Nanobody mutants against a Rothia NIPSNAP domain-containing protein

The starting design was a 126-residue nanobody (VHH) modelled against a NIPSNAP domain-containing protein from Rothia; the target chain used may be one domain of the full protein. Structures and effects alike were computed with a structure prediction model, and no experiment has confirmed any of them. Residues are numbered sequentially along each chain, not by an antibody scheme.

Target sequence: MQVELTRFRVRKGQEERAVEWMHFLRQNMDAVEQTLAPEKMYVETIFSEVRDGHMYLYWYSVQEQGAQPVEESEYRVDKEHLRFWREVIDPTFPGEDLTMEVLMMLPDVRKVASG

Starting design: QVQLVESGGGLVQAGGSLRLSCAVSGRTFSTYAMGWFRQAPGKEREFVATIGWRGGFPLYADSVKGRFTISRDTAKNMVFLQMNSLKIEDTALYYCAVGKTAVLDDPRDPDDYEYWGQGTQVTVSS

In silico complex, binder last:
């Protein structure tokens, strides 16, 4: 099981588009969930923050360790997600992985994620 | 210094398989797209496959789709190319590359990649 937290910066002027992106994901949750199972993505959560005049989006993910990439599927929700990404995420900000120090998880949750 | 080192090339019969590896050192690129390109003698370098952050949205050249699989191990800072059902026309020097960002505007365009390896030779015989 692989647990990650990564932040990306939103392009200046695309903050409203970032909000629209998050709304799109919430409105299309059934379709999004169909993409998570092939990726063996148990949890994906996106957080936002405005700091020092910049908007950031943080991806928190829990995924099966060593999962192989799913054969490409042209899910419509994935295409729209990538379209938003290209418009919203600042490509000059390299993205930052935060260090996971400790994972505290009840045994019952661990069994479901492993199982 | 950023360094990309490809391995796993060699001589193989048509219909066979090889697995290429690319080890990236000097810096972590977990949040960047990674790709494979190839160059046959007398030809231009051509796109083979790309993979995004966390292994998302792999894309393949039409000529290799269904036969090749790109993957990555972010913890080890590595990218791989599993090549099955190899054909004589797959003979080339294979390069791995690090993209300029997590999701590339045009993954088929070599100008979207910033760092390149020296390549590993794949030779497919009849």

All three CDRs of the starting design met the target. In CDR1, Ser30 hydrogen-bonded to target Asp97, Thr31 sat against Phe8 and Gly95, and Tyr32 lay on Pro94. In CDR2, Trp53 filled an aromatic patch made by target Thr6, Phe8, Trp59 and Trp85. Beside it, Arg54 formed a salt bridge with Glu44, and Phe57 rested on Asp78, His81 and Leu82. In CDR3, Ala102 touched Phe8, Val103 lay against Leu82, Trp85 and Arg86, and the backbone of Leu104 hydrogen-bonded to Arg86. Each mutant below was built on the working design, meaning the best-ranked design so far.

1. The R108Y variant's grip on the target was predicted to be no tighter or looser than before. Arg108, in CDR3, had no lasting contact with the target, and neither did the tyrosine that replaced it. Swapping a charged side chain for an aromatic one probably mattered little because the position faced no target surface. The starting design remained the working design.

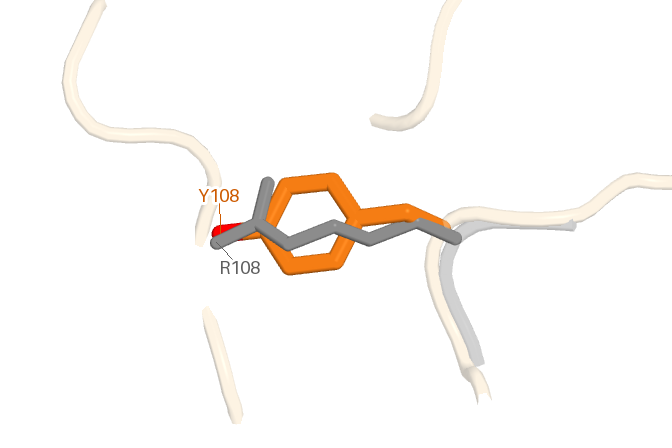
Close-up of R108Y, with the old side chain in gray and the new one in orange; target residues would be blue, but none is close enough to be drawn. Only one of the repeated predictions is pictured each time, with dashes for its possible hydrogen bonds; the discussion ignores those that don't recur across predictions.

2. Looked at Y32E+L104F. Predicted call: reduces binding, by a wide margin. Tyr32 of CDR1 had rested on target Pro94, and the backbone of Leu104 in CDR3 had hydrogen-bonded to Arg86. The model could not place the double mutant reliably, so its new contacts cannot be read. A negative charge is a poor substitute for an aromatic ring against proline, which may have contributed, but the two mutations were not separated. Neither was kept.

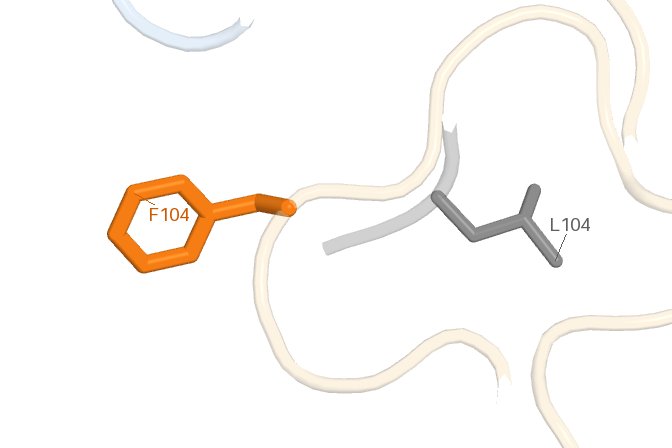
Close-up of L104F, with the variant laid onto the earlier design's pose and no target residue close enough to be drawn.

3. Note re G56Y+L104P: predicted to improve affinity for the target. Gly56, in CDR2, had made no lasting contact; Tyr56 packed against target Met41 and hydrogen-bonded to Glu44. Pro104 kept the backbone hydrogen bond to Arg86. Nearby, binder Arg54 moved its salt bridge from Glu44 to Glu4 and gained hydrogen bonds to Thr6 and the backbone of Trp59. Tyrosine plausibly suited position 56 because it offers both an aromatic face and a polar hydroxyl, though the gain belongs to the pair. Both mutations were carried forward.

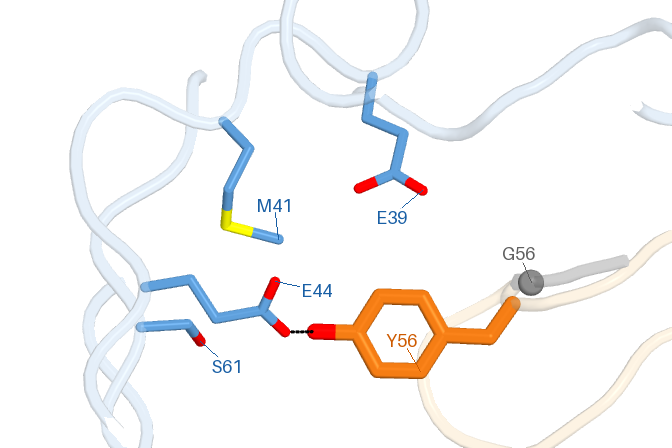
Close-up of G56Y, with target residues Glu39, Met41, Glu44 and Ser61.

4. Following D112E, this binder was predicted to bind the target more tightly. Residue 112 lies in CDR3 and touched nothing on the target, either as aspartate or as glutamate. The mutation keeps the negative charge and lengthens the side chain slightly. The only new contacts were made elsewhere, by binder Tyr60 against target Glu71 and Glu72, and they do not explain the improvement. D112E joined the working design.

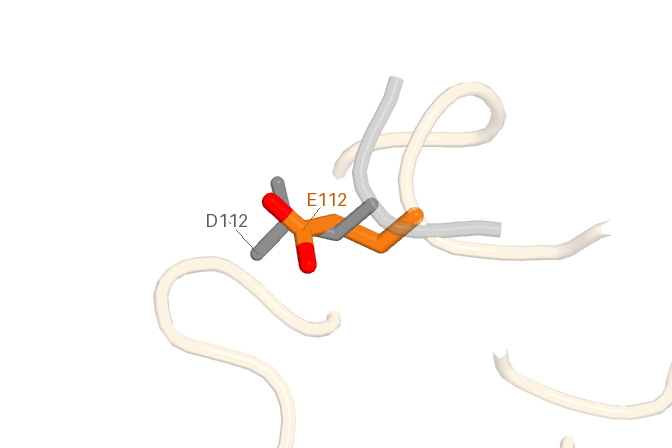
Close-up of D112E, with no target residue close enough to be drawn.

5. The T31I+Y56A substitution was predicted to be neutral with respect to affinity for the target. Thr31, in CDR1, had packed on target Gly95 and hydrogen-bonded to its backbone. Isoleucine, with no polar group on its side chain, lost that bond but packed on both Gly95 and Asp97. Ala56 gave up tyrosine's contacts with Met41 and Glu44. One change may have offset the other, but the pair cannot show it. The working design kept Thr31 and Tyr56.

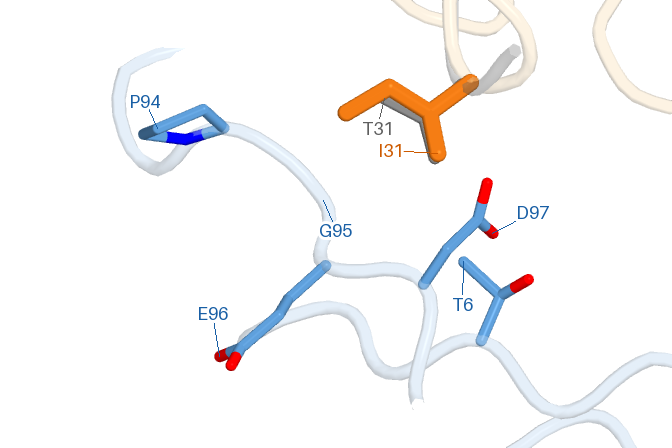
Close-up of T31I, with target residues Thr6, Pro94, Gly95, Glu96 and Asp97.

6. Mutant: I51V; predicted classification: affinity-enhancing. Ile51, in CDR2, had packed on target Val70, and the slightly smaller valine did the same. Around it, Tyr56 now packed on Glu44 and Phe57 on Trp85, while binder Leu59 lost its contact with Glu72. Valine preserved the greasy match to Val70, and its smaller size may have let the neighbours settle better. I51V was carried forward.

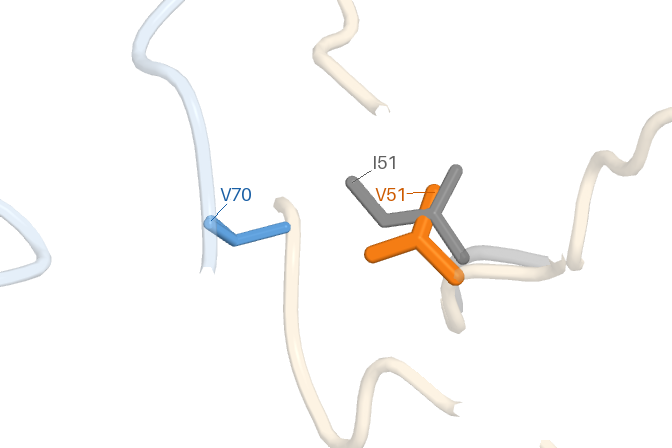
Close-up of I51V, with target residue Val70.

7. The P58N variant's grip on the target was predicted to be much looser than before. Pro58, in CDR2, had packed on target Val70 and Glu71. With asparagine there, the model gave no dependable placement of the binder. A likely reason is that a polar amide replaced a nonpolar surface facing Val70. The working design kept Pro58.

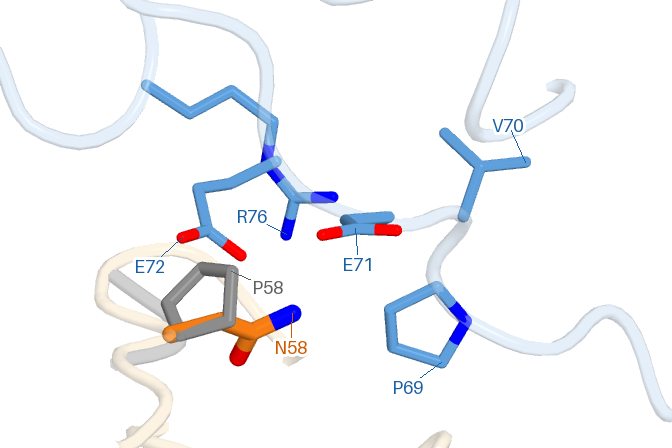
Close-up of P58N, with target residues Pro69, Val70, Glu71, Glu72 and Arg76.

8. Looked at P104G+D105E. Predicted call: reduces binding, and heavily. Both residues sit in CDR3, and both had hydrogen-bonded through their backbones to target Arg86. In the mutant, Gly104 bonded backbone to backbone with Pro91, and Glu105 packed on Thr92. The whole binder shifted, and Arg54 lost its contacts with Glu4, Thr6 and Ser61. Losing that charge pairing may account for part of the drop, but neither mutation can be singled out. Both were dropped.

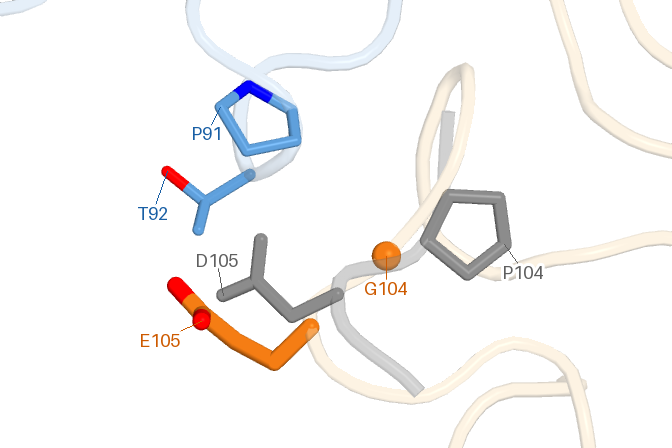
Close-up of P104G and D105E, with the old binder laid onto the new pose and target residues Pro91 and Thr92.

9. Note re Y56R+P58N: predicted to weaken affinity for the target severely. Arg56 looked productive, forming salt bridges with target Glu39 and Glu44 in place of tyrosine's contacts with Met41 and Glu44. Asn58, however, only grazed Pro69, Val70 and Glu72, and binder Tyr60 lost its hydrogen bonds to Val70 and Glu72. P58N alone had also been predicted to do great harm, so it may have dominated here, although Y56R was never tested by itself. The working design was unchanged.

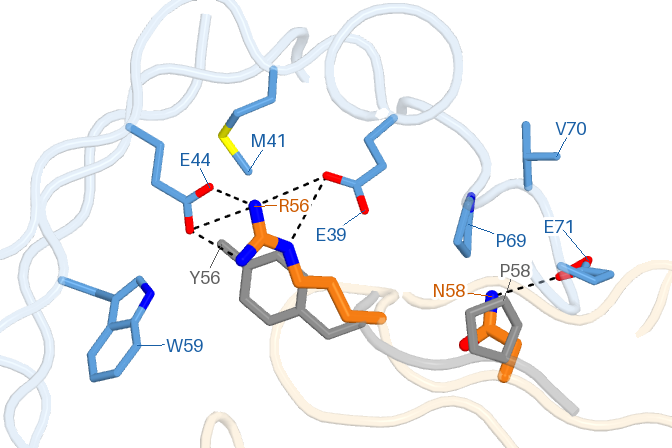
Close-up of Y56R and P58N, with target residues Glu39, Met41, Glu44, Trp59, Pro69, Val70 and Glu71.

10. Following T31R, this binder was predicted to bind the target far less tightly. Thr31 had hydrogen-bonded to the backbone of target Gly95 and packed against it. The arginine mutant had no reliable placement. Arginine is much longer than threonine and carries a charge, so it was probably too bulky for this spot. Thr31 stayed.

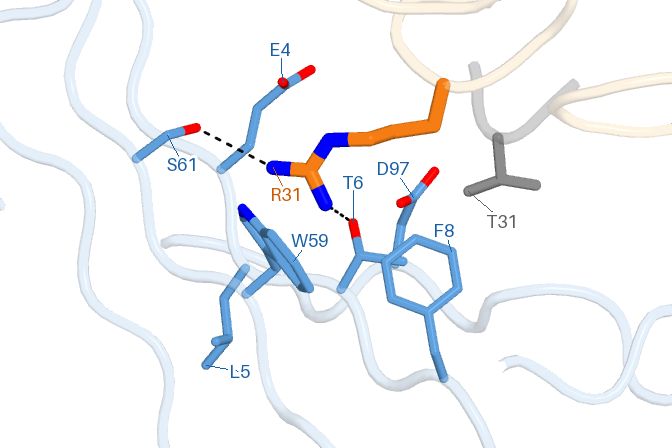
Close-up of T31R, with target residues Glu4, Leu5, Thr6, Phe8, Trp59, Ser61 and Asp97.

11. The Y56G+E112D substitution was predicted to reduce affinity for the target sharply. Gly56 lost tyrosine's contacts with target Met41 and Glu44, while position 112 still touched nothing. Arg54 returned to a salt bridge with Glu44 and gave up Glu4, Thr6 and Ser61. Glycine has no side chain to fill the space, but Y56A had passed without predicted loss alongside T31I, so the missing tyrosine may not be the whole story. Tyr56 and Glu112 were retained.

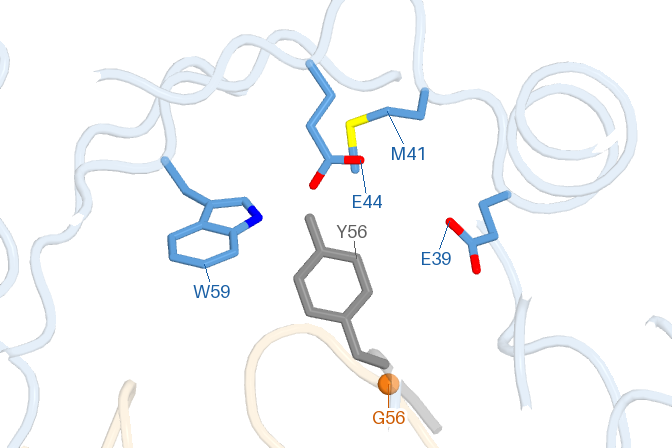
Close-up of Y56G, with target residues Glu39, Met41, Glu44 and Trp59.

12. Mutant: R54Y; predicted classification: strongly affinity-reducing. Arg54, in CDR2, had formed a salt bridge with target Glu4, hydrogen-bonded to Thr6 and Ser61, and packed on Ser61. The tyrosine mutant could not be placed with any confidence. Tyrosine is uncharged and cannot form a salt bridge with Glu4, which probably explains much of the loss. Arg54 stayed.

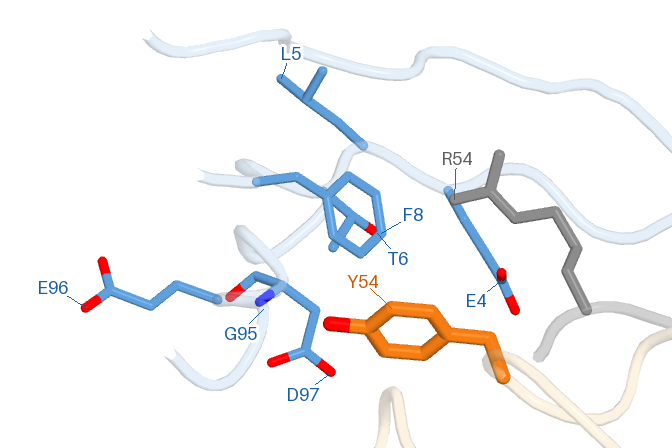
Close-up of R54Y, with target residues Glu4, Leu5, Thr6, Phe8, Gly95, Glu96 and Asp97.

13. The A102I variant's grip on the target was predicted to be much looser than before. Ala102, in CDR3, had touched only Phe8 on the target; isoleucine reached Phe8, Trp85 and Pro91. Despite that added contact, the binder shifted and Arg54 exchanged Glu4, Thr6 and Ser61 for Glu44. The larger side chain probably needed more room than the original pose allowed. Ala102 was kept.

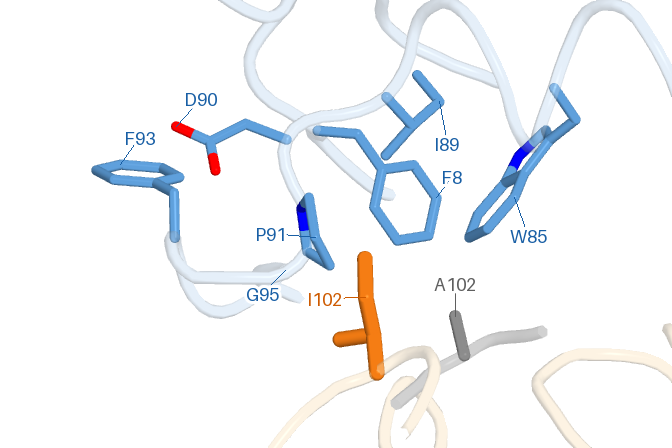
Close-up of A102I, with target residues Phe8, Trp85, Ile89, Asp90, Pro91, Phe93 and Gly95.

14. Looked at F57E. Predicted call: reduces binding, by a large amount. Phe57, in CDR2, had packed on target His81, Leu82 and Trp85. No trustworthy pose came back for the glutamate version. A negative charge is a poor match for the greasy surface of Leu82 and Trp85, a likely reason for the loss. The working design kept Phe57.

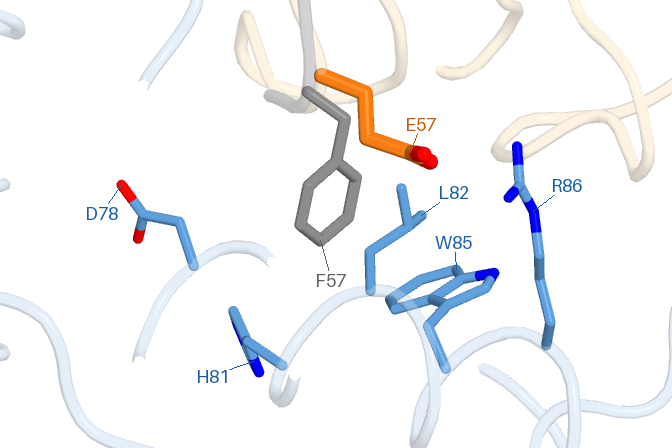
Close-up of F57E, with the variant laid onto the earlier design's pose and target residues Asp78, His81, Leu82, Trp85 and Arg86.

15. Note re W53Y: predicted to weaken affinity for the target, plainly but not drastically. Trp53, in CDR2, had packed on target Thr6, Phe8, Trp59 and Trp85. Tyrosine touched all four and added a hydrogen bond to Thr6. Its smaller aromatic surface probably filled the patch less fully, and the extra bond did not make up the difference. Trp53 stayed.

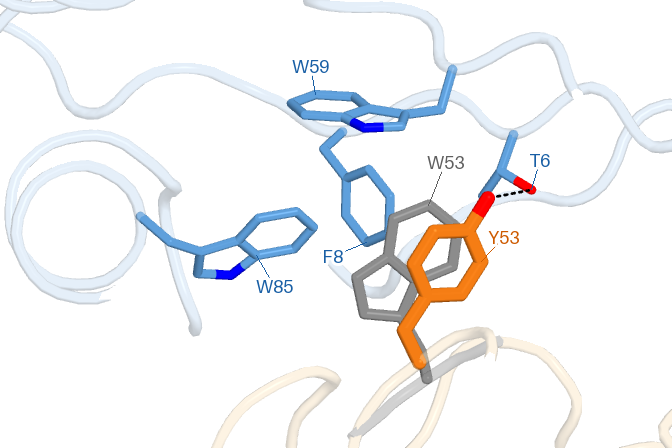
Close-up of W53Y, with target residues Thr6, Phe8, Trp59 and Trp85.

16. Following Y56K+V103F, this binder was predicted to bind the target less tightly. Lys56 formed salt bridges with target Glu39 and Glu44 but lost tyrosine's packing on Met41. In CDR3, Phe103 reached Leu82 as well as Trp85. Meanwhile, Phe57 traded Trp85 for Asp78, and the backbone of Asp105 lost its hydrogen bond to Arg86. The bulkier Phe103 may have disturbed its neighbours, but the pair leaves that open. Neither mutation was kept.

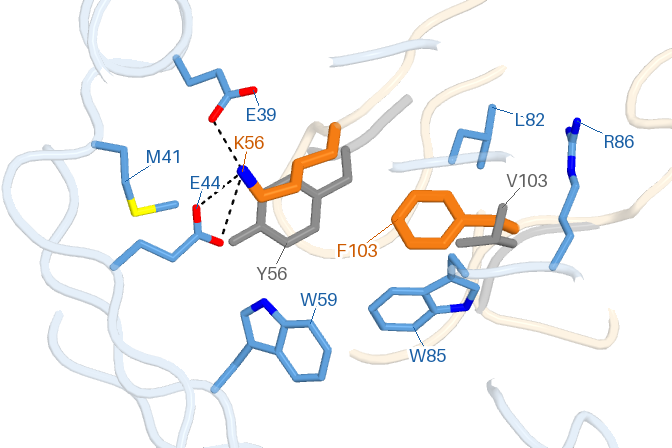
Close-up of Y56K and V103F, with target residues Glu39, Met41, Glu44, Trp59, Leu82, Trp85 and Arg86.

17. The T31S+P107Y substitution was predicted to reduce affinity for the target greatly. Ser31 kept its hydrogen bond to the backbone of target Gly95 and added bonds to Asp97 and packing on Phe8. Pro107, in CDR3, had only brushed Arg86, and Tyr107 made no lasting contact. The binder shifted, Arg54 swapped Glu4 and Thr6 for Glu44, and Trp53 lost Thr6. The local contacts at 31 and 107 do not explain so large a drop. Thr31 and Pro107 stayed.

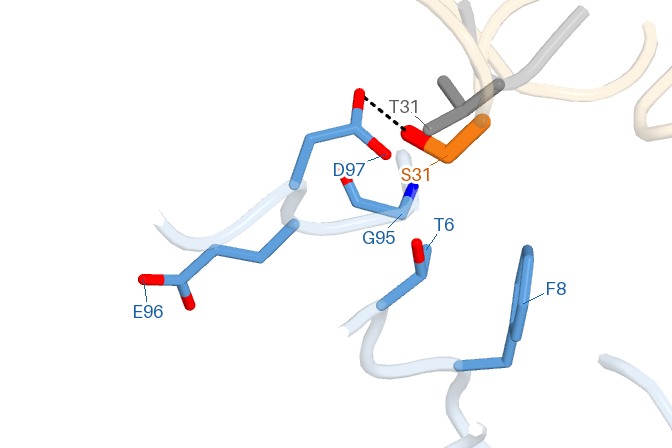
Close-up of T31S, with target residues Thr6, Phe8, Gly95, Glu96 and Asp97.

The overall best was therefore the working design from mutant 6, carrying G56Y, L104P, D112E and I51V. It was predicted to bind far better than the starting design, with moderate confidence in the modelled interface.

Final design: QVQLVESGGGLVQAGGSLRLSCAVSGRTFSTYAMGWFRQAPGKEREFVATVGWRGYFPLYADSVKGRFTISRDTAKNMVFLQMNSLKIEDTALYYCAVGKTAVPDDPRDPDEYEYWGQGTQVTVSS

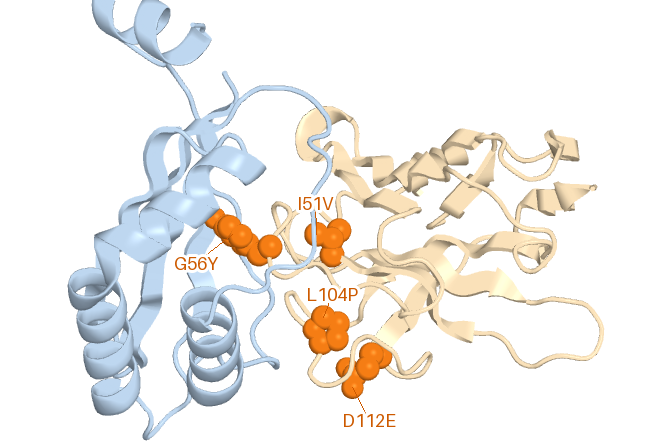
The whole final complex, with the target in pale blue, the binder in pale orange and the side chains that differ from the start as orange spheres.

What this target wants from a binder

The predictions favor a CDR2-centred interface. Position 53 calls for a large aromatic side chain against target Thr6, Phe8, Trp59 and Trp85, with tryptophan ahead of tyrosine. Position 54 calls for arginine, whose positive charge meets Glu4; tyrosine there was predicted to be very damaging. Position 57 needs a greasy aromatic against His81, Leu82 and Trp85, not a negative charge. Position 58 favors proline over asparagine, and position 51 a compact aliphatic, with valine ahead of isoleucine, against Val70.

Other preferences are less certain. Tyrosine at 56 arrived in a favorable pair, yet alanine was tolerated alongside T31I. Arginine, lysine and glycine appeared there only in unfavorable pairs, so none can be judged alone. At 31, threonine is the safe choice: arginine was predicted to be very harmful, isoleucine was neutral in a pair, and serine's result is tied to P107Y. In CDR3, position 102 should stay small. Proline at 104 came with a gain, while phenylalanine and glycine came with losses, always in company. Glutamate at 112 helped without touching the target, for reasons the contacts do not reveal.

The main things to avoid are a charge placed on the greasy patch, extra bulk at 102, and judging a mutation by its new contacts alone. Several mutants gained salt bridges, hydrogen bonds or packing and were still predicted to bind less well, often when the binder shifted and Arg54 left Glu4.